# Reading a nanobody interface on a DUF3253 protein

A valine on a helix of the target sits where CDR1 and CDR3 of the starting nanobody meet, with helices and loops around it forming the rest of the site. The target is a DUF3253 domain-containing protein from Azohydromonas. All structures and binding effects here are computed predictions, not laboratory measurements.

Target sequence: MTPDPPPADDVACAIERALLDLLAARDASASVCPSEVARQLWPAAWREHLSDVRAVARVLAVQGRVTVTQRGRVLDPQAPWRGALRLALGGRDNRVA

Starting nanobody: EVQLVESGGGLVQAGGSLRLSCAASGFTVSSNRMTWYRQAPGKEREWVAAINPDGSTHYADSVKGRFTISRDNSKNTVYLQMNSLKPEDTAVYYCNVAPVVSLTKINSYWGQGTQVTVSS

This is the structural model for those sequences.
């Protein structure tokens, strides 16, 4: 758990919606980074909201609705994250049909 | 009340196998992401394996190919099959669930742990 305070509920809902909409608009294997979500909601102030996006992503990942990866490795949603992240819809082990 | 009770730990020789169980009550295992962690003496707790509600699984690199997480929804129980055990797998193994209260709040529950000791 990071030391940053969680976002307000209305901000968290906006982030959840924006993240899931971005992922749904792409193919099933697509991912986004937190800055893409923040830039959609706050084009001029996106850097200030990266921690908010990460906080919501953590909750979604704990639910299994989102998978967080870094350099192709799945990260633990209950551990500290460092560096650039990728966010994808909750994973299936679907490598071969 | 949420409860998690791990069992199946013990002493085993390197190369051996153990199957851990996590009996859950107070929530439905199949509706939650279930995770195994471990903690060796003097080390930080580390993530081992997870199974999501949709059945997908993820593993830490150190155990991939040797450990398998699974669940039996009729028994509300999660398992960790540990094969090809190494001395570095020696740890207390914990079962974890973290139900989400809201998009800003998570409750995390842990079992008591079960000791796994792998002798060389």
């Amino acid at each position: 758990m990071t030391p940053d305070p969680p976002p307000a509920d209305d901000v968290a809902c906006a982030i959840e919606r924006a993240l899931l909409d971005l992922l749904a608009a792409r193919d099933a294997s697509a991912s986004v980074c937190p800055s893409e979500v923040a830039r959609q909601l706050w084009p001029a102030a996106w850097r200030e909201h990266l921690s908010d996006v990460r906080a919501v992503a953590r909750v979604l990942a704990v639910q299994g609705r989102v998978t967080v990866t870094q350099r192709g490795r799945v990260l633990d949603p209950q551990a500290p994250w460092r560096g650039a992240l990728r966010l994808a819809l909750g994973g299936r082990d679907n490598r071969v049909a | 009340e949420v409860q998690l009770v791990e069992s199946g730990g013990g002493l085993v020789q390197a190369g051996g196998s153990l199957r851990l169980s996590c009996a859950a009550s107070g929530f439905t295992v199949s509706s939650n992401r279930m995770t195994w962690y471990r903690q060796a003496p003097g080390k930080e707790r580390e993530w081992v394996a997870a199974i999501n509600p949709d059945g997908s699984t993820h593993y830490a690199d150190s155990v991939k190919g040797r450990f398998t997480i699974s669940r039996d929804n009729s028994k509300n129980t999660v398992y960790l099959q540990m094969n090809s055990l190494k001395p570095e797998d020696t740890a207390v193994y914990y079962c974890n669930v973290a139900p989400v209260v809201s998009l800003t709040k998570i409750n995390s529950y842990w079992g008591q742990g079960t000791q796994v000791t792998v002798s060389s």

That valine is target V62. Numbering runs sequentially along each chain rather than by an antibody scheme. Edits always change the binder, and each variant is built from, and compared with, the running best.

## The CDRs around the central helix

What follows from N32->R in CDR1 and S56->G in CDR2, when N32 has no lasting target contact and S56 only grazes target G91?

The predicted effect is strongly negative, and the starting design stays. The variant cannot be placed reliably on the target, so contacts cannot explain the loss or assign it to either edit.

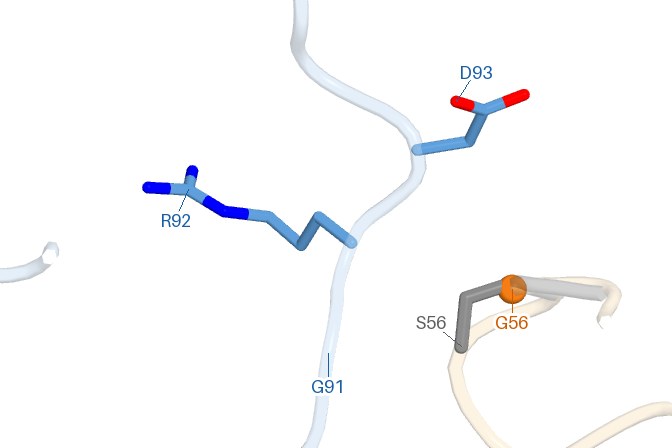
S56->G near target G91, R92 and D93, with the variant laid onto the earlier pose, the old side chain gray, the new one orange and target residues blue. Here and below, any dashes link polar atoms that lie close in one sampled model; the description keeps to bonds found in a majority of the models.

Binder I106 in CDR3 rests against target V59 and V62. What does I106->F do?

It has a large positive predicted effect, and F106 enters the running best. The ring keeps target V62 and trades V59 for R58 and Q78. Its broad face probably bridges the helix and the neighboring loop, lying against the valine and the carbon stems of the polar side chains.

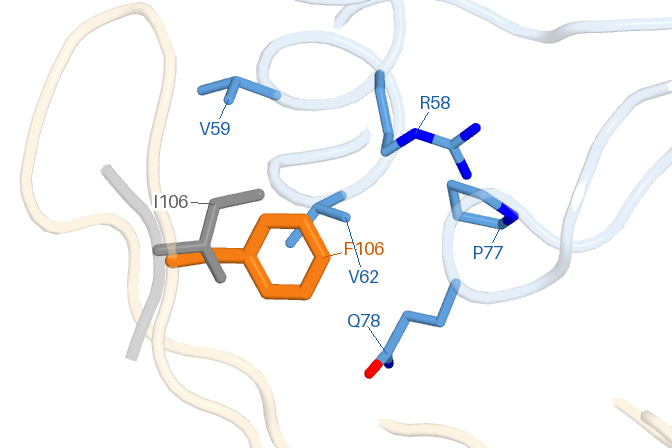
I106->F beside target R58, V59, V62 and Q78.

Binder R33 lies against target V62 and P77, while binder D54 brushes target G91. How do R33->K and D54->W fare?

Their predicted effect is strongly negative, so both are dropped. The pose shifts, leaving K33 without a steady partner and W54 against target P6 and P7. The displacement may be the cost, but neither edit is isolated.

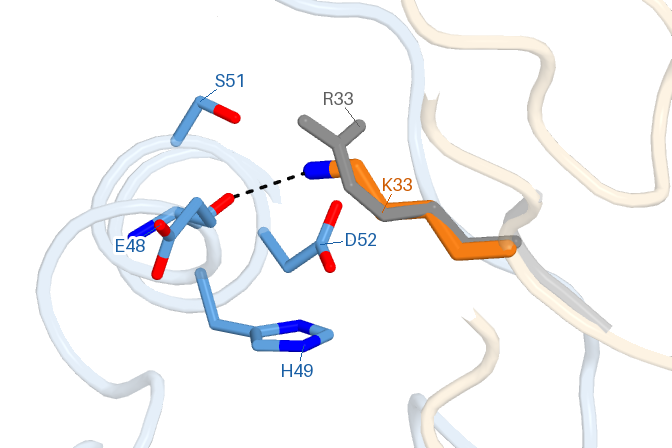
R33->K with target E48, H49, S51 and D52, the old binder laid onto the new pose.

What if D54->W comes with P99->L and L103->Y? Beforehand, D54 grazes target G91, P99 has no steady partner, and L103 touches target A12 and C13.

The predicted effect is positive, and all three edits are carried forward. Y103 keeps target A12 and C13 and adds E16, W54 skims target G64 and G91, and L99 stays free. Binder A98 gains target V62, while binder T104 loses target P6. Fuller coverage of the helices may help, though the credit cannot be divided.

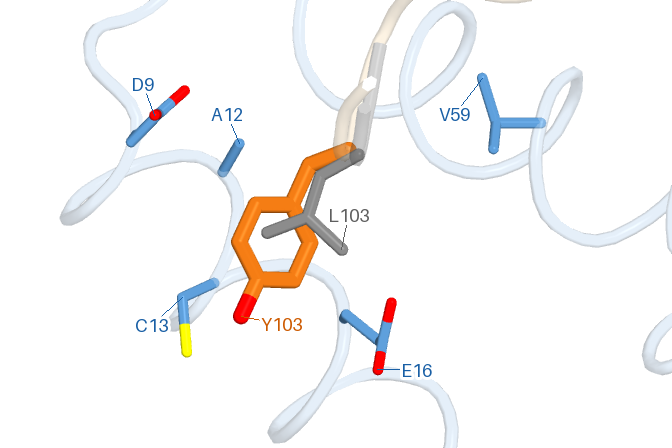
L103->Y beside target A12, C13 and E16.

Binder N52 brushes target G64, S56 rests on target G91, and F106 spans target R58, V62 and Q78. What comes of N52->F, S56->T and F106->W?

A large negative predicted effect rules the set out. F52 meets target G64 and G90, T56 hydrogen-bonds to the target G91 backbone, and W106 adds target V59 and a hydrogen bond to Q78. These gains do not explain the result. Larger side chains may disturb the surrounding fit, since binder R33 leaves target V62 and binder T104 leaves target A55.

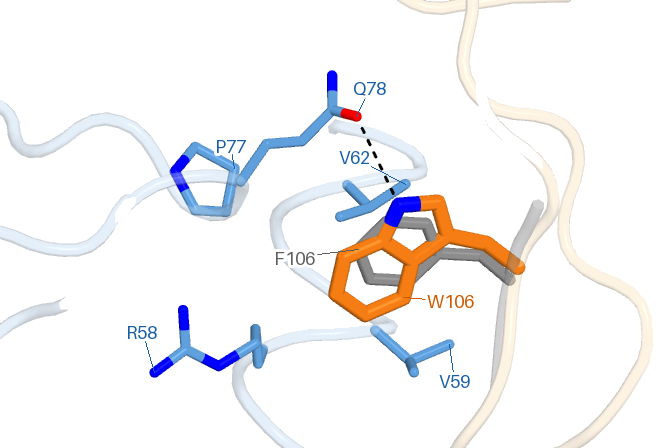
F106->W among target R58, V59, V62 and Q78.

## CDR3 along the helices

How does the design respond to L99->K, Y103->L and F106->L? L99 has no steady partner, Y103 covers target A12, C13 and E16, and F106 covers target R58, V62 and Q78.

The predicted effect is negative, and the running best stands. K99 remains free, L103 loses target E16, and L106 exchanges target Q78 for V59. Losing the ring at 106 is a plausible cause, given its earlier benefit, but the other edits may contribute.

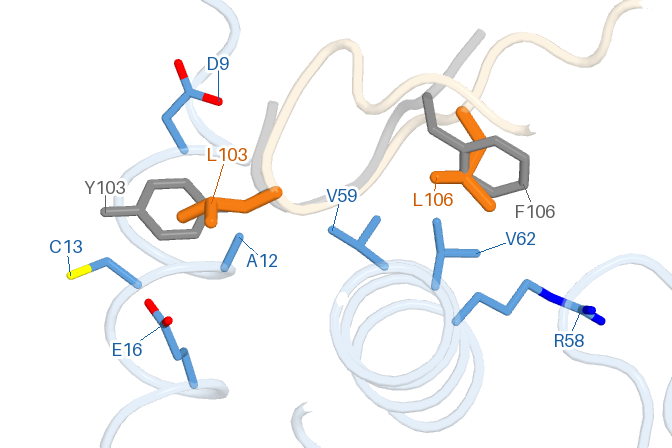
Y103->L and F106->L with target A12, C13, E16, R58, V59 and V62.

Binder T104 touches target P7 and A55, and K105 just reaches target V59. What do T104->A and K105->I change?

The predicted effect is about neutral, and neither is kept. A104 holds the same partners, I105 meets target P6, and binder F106 picks up target V59. The threonine hydroxyl appears dispensable on this nonpolar patch.

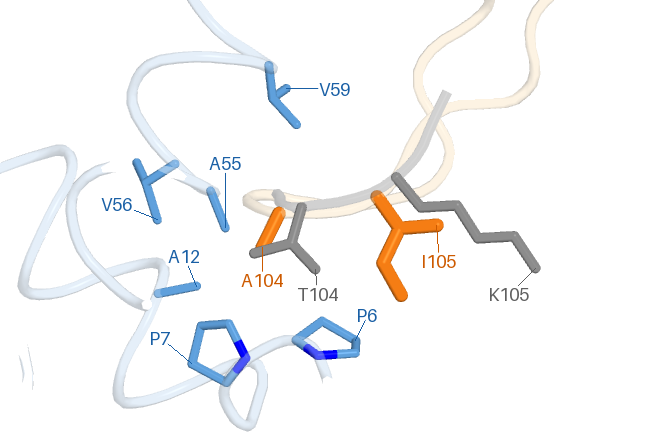
T104->A and K105->I near target P6, P7, A55 and V59.

## CDR1 and CDR2 at the end of the helix

Binder R33 now sits against target V62 and Q63. What does R33->K do alone?

The prediction is essentially unchanged, so R33 stays. K33 keeps both partners and hydrogen-bonds to the target A61 backbone, with no evident benefit. The earlier loss with K33 and W54 therefore seems to depend on the surrounding sequence.

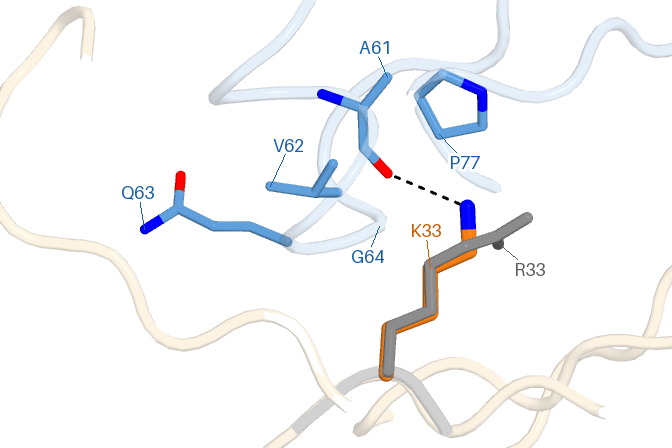
R33->K beside target A61, V62 and Q63.

With R33 still on target V62 and Q63, and binder H58 grazing target T67, what is the effect of R33->Q and H58->L?

The predicted effect is positive, and both join the running best. Q33 hydrogen-bonds to the target A61 backbone and touches G64, while L58 lies on target T67 and V74. Binder W47 also gains target V74, and binder N52 bonds to the target G64 backbone. Leucine plausibly suits those methyl-bearing side chains, and a neutral amide may suit this arginine-rich site, but neither edit is tested alone.

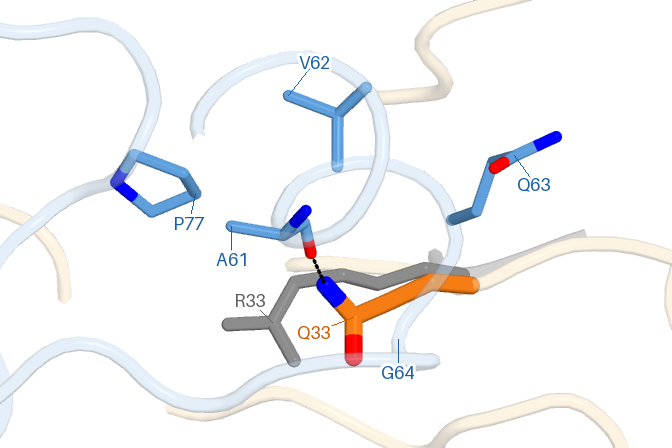
R33->Q beside target A61, V62, Q63 and G64.

What happens with Q33->Y, G55->F and L58->M? Q33 engages target A61 and G64, G55 skims target D93, and L58 covers target T67 and V74.

Here the predicted effect is strongly negative, and nothing is retained. Y33 lies on target V62 and P77, F55 finds no steady partner, and M58 keeps only target V74. The hydrogen bonds from binder positions 33 and 52 to the target backbone disappear, which probably contributes.

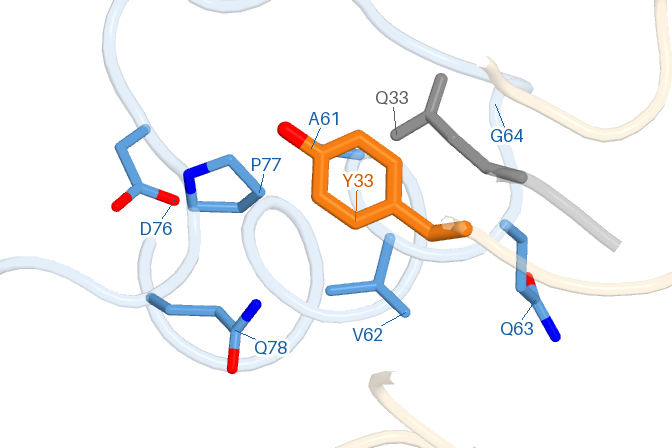
Q33->Y near target A61, V62, G64 and P77.

## CDR3 and the flanking target loops

Binder N96 hydrogen-bonds to target Q78, and Y103 lies over target A12, C13 and E16. Where do N96->G and Y103->D lead?

They lead to a large negative predicted effect and are discarded. G96 loses its contact, and D103 touches only target A12 while bringing its negative charge near E16. The pose shifts, and binder N52 loses its bonds to the target backbone. Charge repulsion and the missing hydrogen bonds are both likely costs.

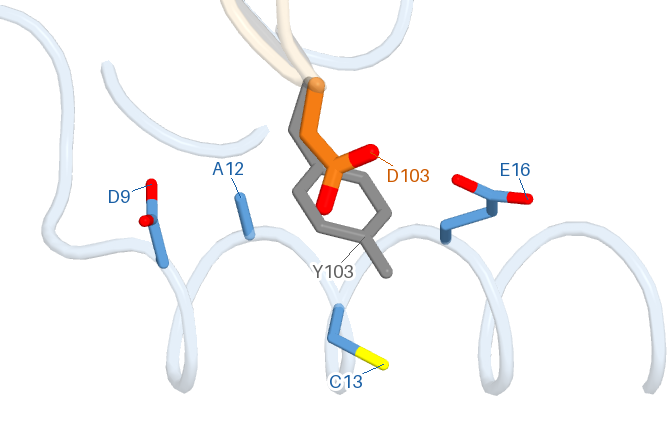
Y103->D near target D9, A12, C13 and E16.

How do S56->N and F106->I compare, given that S56 touches target G91 and R92, and F106 touches target R58, V62 and Q78?

The predicted effect is negative, leaving the running best in place. N56 keeps only target G91, I106 keeps only target V62, and binder N52 loses its bond to target G91. Reduced contact in either CDR could be responsible.

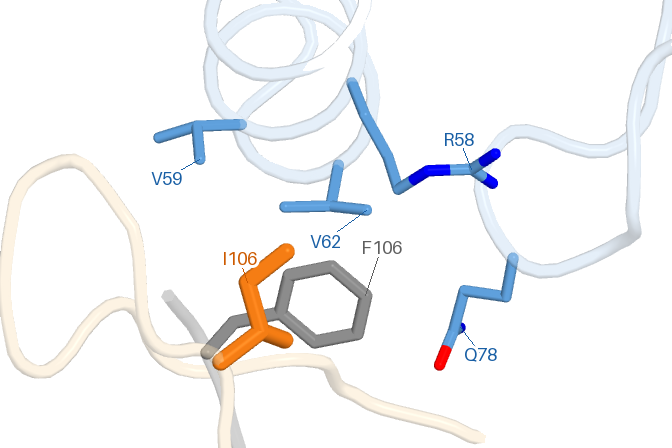
F106->I beside target R58, V59, V62 and Q78.

From those same contacts, and with binder N96 bonded to target Q78, what do S56->Y, N96->Y and F106->V bring?

This variant is set aside with a negative predicted effect. Y56 touches only target G91, and V106 only target V59. Y96 still bonds to target Q78, but binder S108 no longer does, and binder N52 loses its bond to target G91. Valine is probably too short to replace the ring, though the other edits may share the cost.

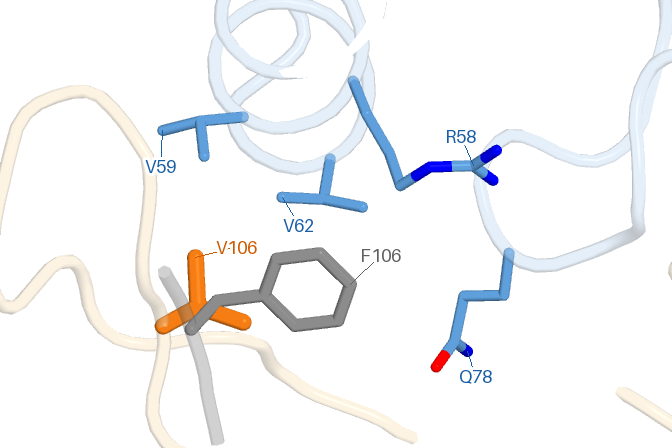
F106->V beside target R58, V59, V62 and Q78.

Binder Y103 contacts target A12, C13 and E16. What does Y103->L do by itself?

Its predicted effect is roughly neutral, and Y103 stays. Leucine keeps target A12 and C13, suggesting that the E16 contact adds little. The earlier gain and loss involving this swap may thus owe more to the accompanying edits.

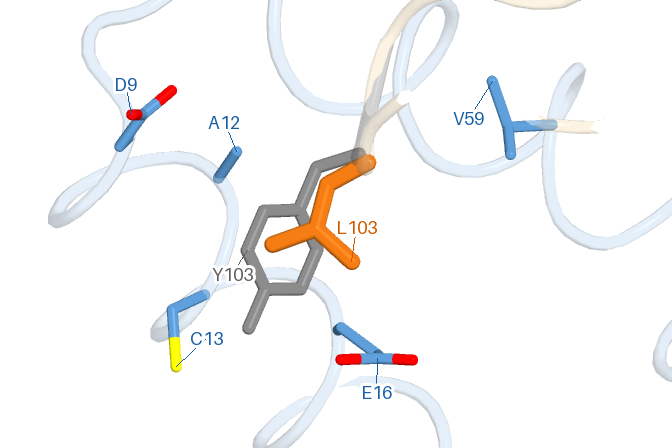
Y103->L beside target A12, C13 and E16.

And V100->M, where the binder's valine rests on target V59 and Q63?

The prediction hardly moves, so V100 remains. Methionine meets the same partners, and its extra length apparently finds nothing more to cover.

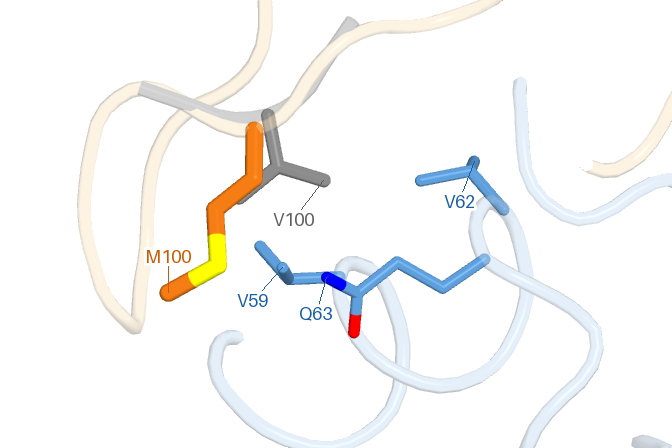
V100->M near target V59, V62 and Q63.

## The target backbone beside CDR2, and the edges of CDR3

Binder N52 bonds to the target backbone at G64 and G91, T104 touches target P7 and A55, and S108 bonds to target Q78. What results from N52->Y, T104->M and S108->E?

The predicted effect is negative, and the edits are dropped. The nanobody adopts a different pose, with Y52 on target A14 and L41, M104 on target E16, V56, V59 and L60, and E108 in a salt bridge with target R17. These contacts seemingly fail to make up for the original hydrogen bonds.

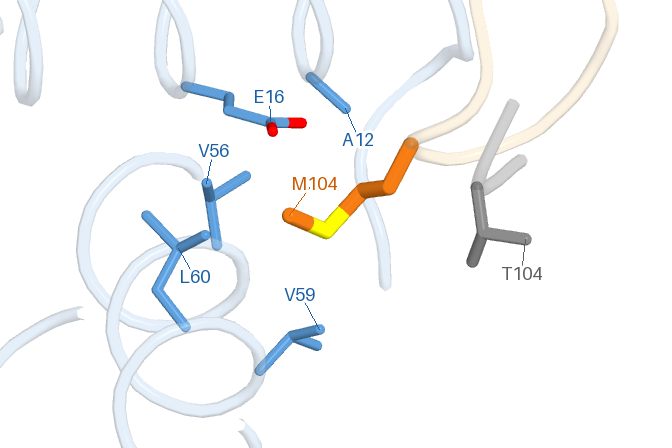
T104->M with target E16, V56, V59 and L60, the old binder laid onto the new pose.

What about S56->E, V100->L and S102->I? S56 lies on target G91 and R92, V100 on target V59 and Q63, and S102 grazes target V59.

Together they have a negative predicted effect and are not kept. E56 bonds to the target G91 backbone, but binder N52 loses its own bond there, and binder W54 leaves target R92. L100 only skims the former partners, and I102 brushes target D9. One new bond probably cannot offset the looser fit.

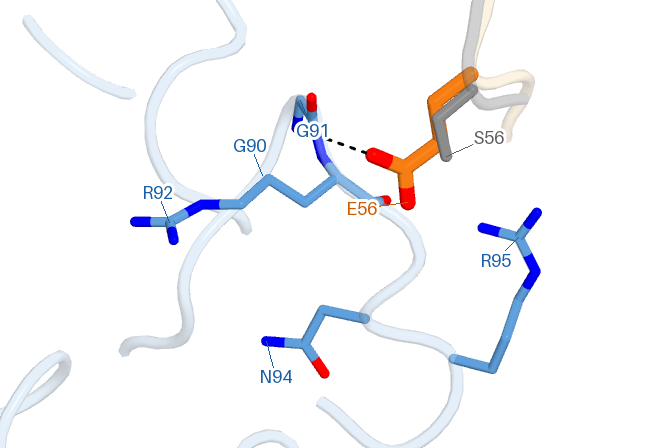
S56->E near target G90, G91 and R92.

## What this target wants from a binder

The overall best design carries R33->Q, D54->W, H58->L, P99->L, L103->Y and I106->F. Relative to the start, the predicted effect is strongly positive, and the interface is modelled with confidence.

Final nanobody: EVQLVESGGGLVQAGGSLRLSCAASGFTVSSNQMTWYRQAPGKEREWVAAINPWGSTLYADSVKGRFTISRDNSKNTVYLQMNSLKPEDTAVYYCNVALVVSYTKFNSYWGQGTQVTVSS

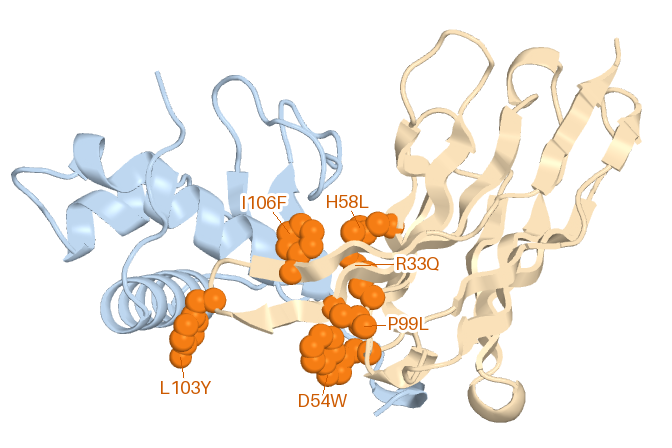
The whole final complex, with the target pale blue, the binder pale orange and side chains that differ from the start as orange spheres.

The predictions most clearly favor phenylalanine at binder 106, across target R58, V62 and Q78, the only gain traced to a single edit. Elsewhere in CDR3, they accept tyrosine or leucine at 103 over target A12 and C13, valine or methionine at 100, and a small residue at 104.

They also favor modest polar side chains where the target offers hydrogen bonds: binder Q33 and N52 at the backbone of target A61, G64 and G91, binder N96 and S108 at target Q78, and binder S56 alongside target G91. Binder L58 and W47 cover target V74, and the unedited binder Y37 bonds to target D76. Binder W54 lies against target R65 and R92, with a backbone hydrogen bond to D93.

The predictions disfavor a negative charge at binder 103 near target E16, aromatic rings at binder 33 or 52, and replacement of binder S56 or F106. These cautions rest mostly on combined edits, so they are less certain than the preference for phenylalanine over isoleucine at 106.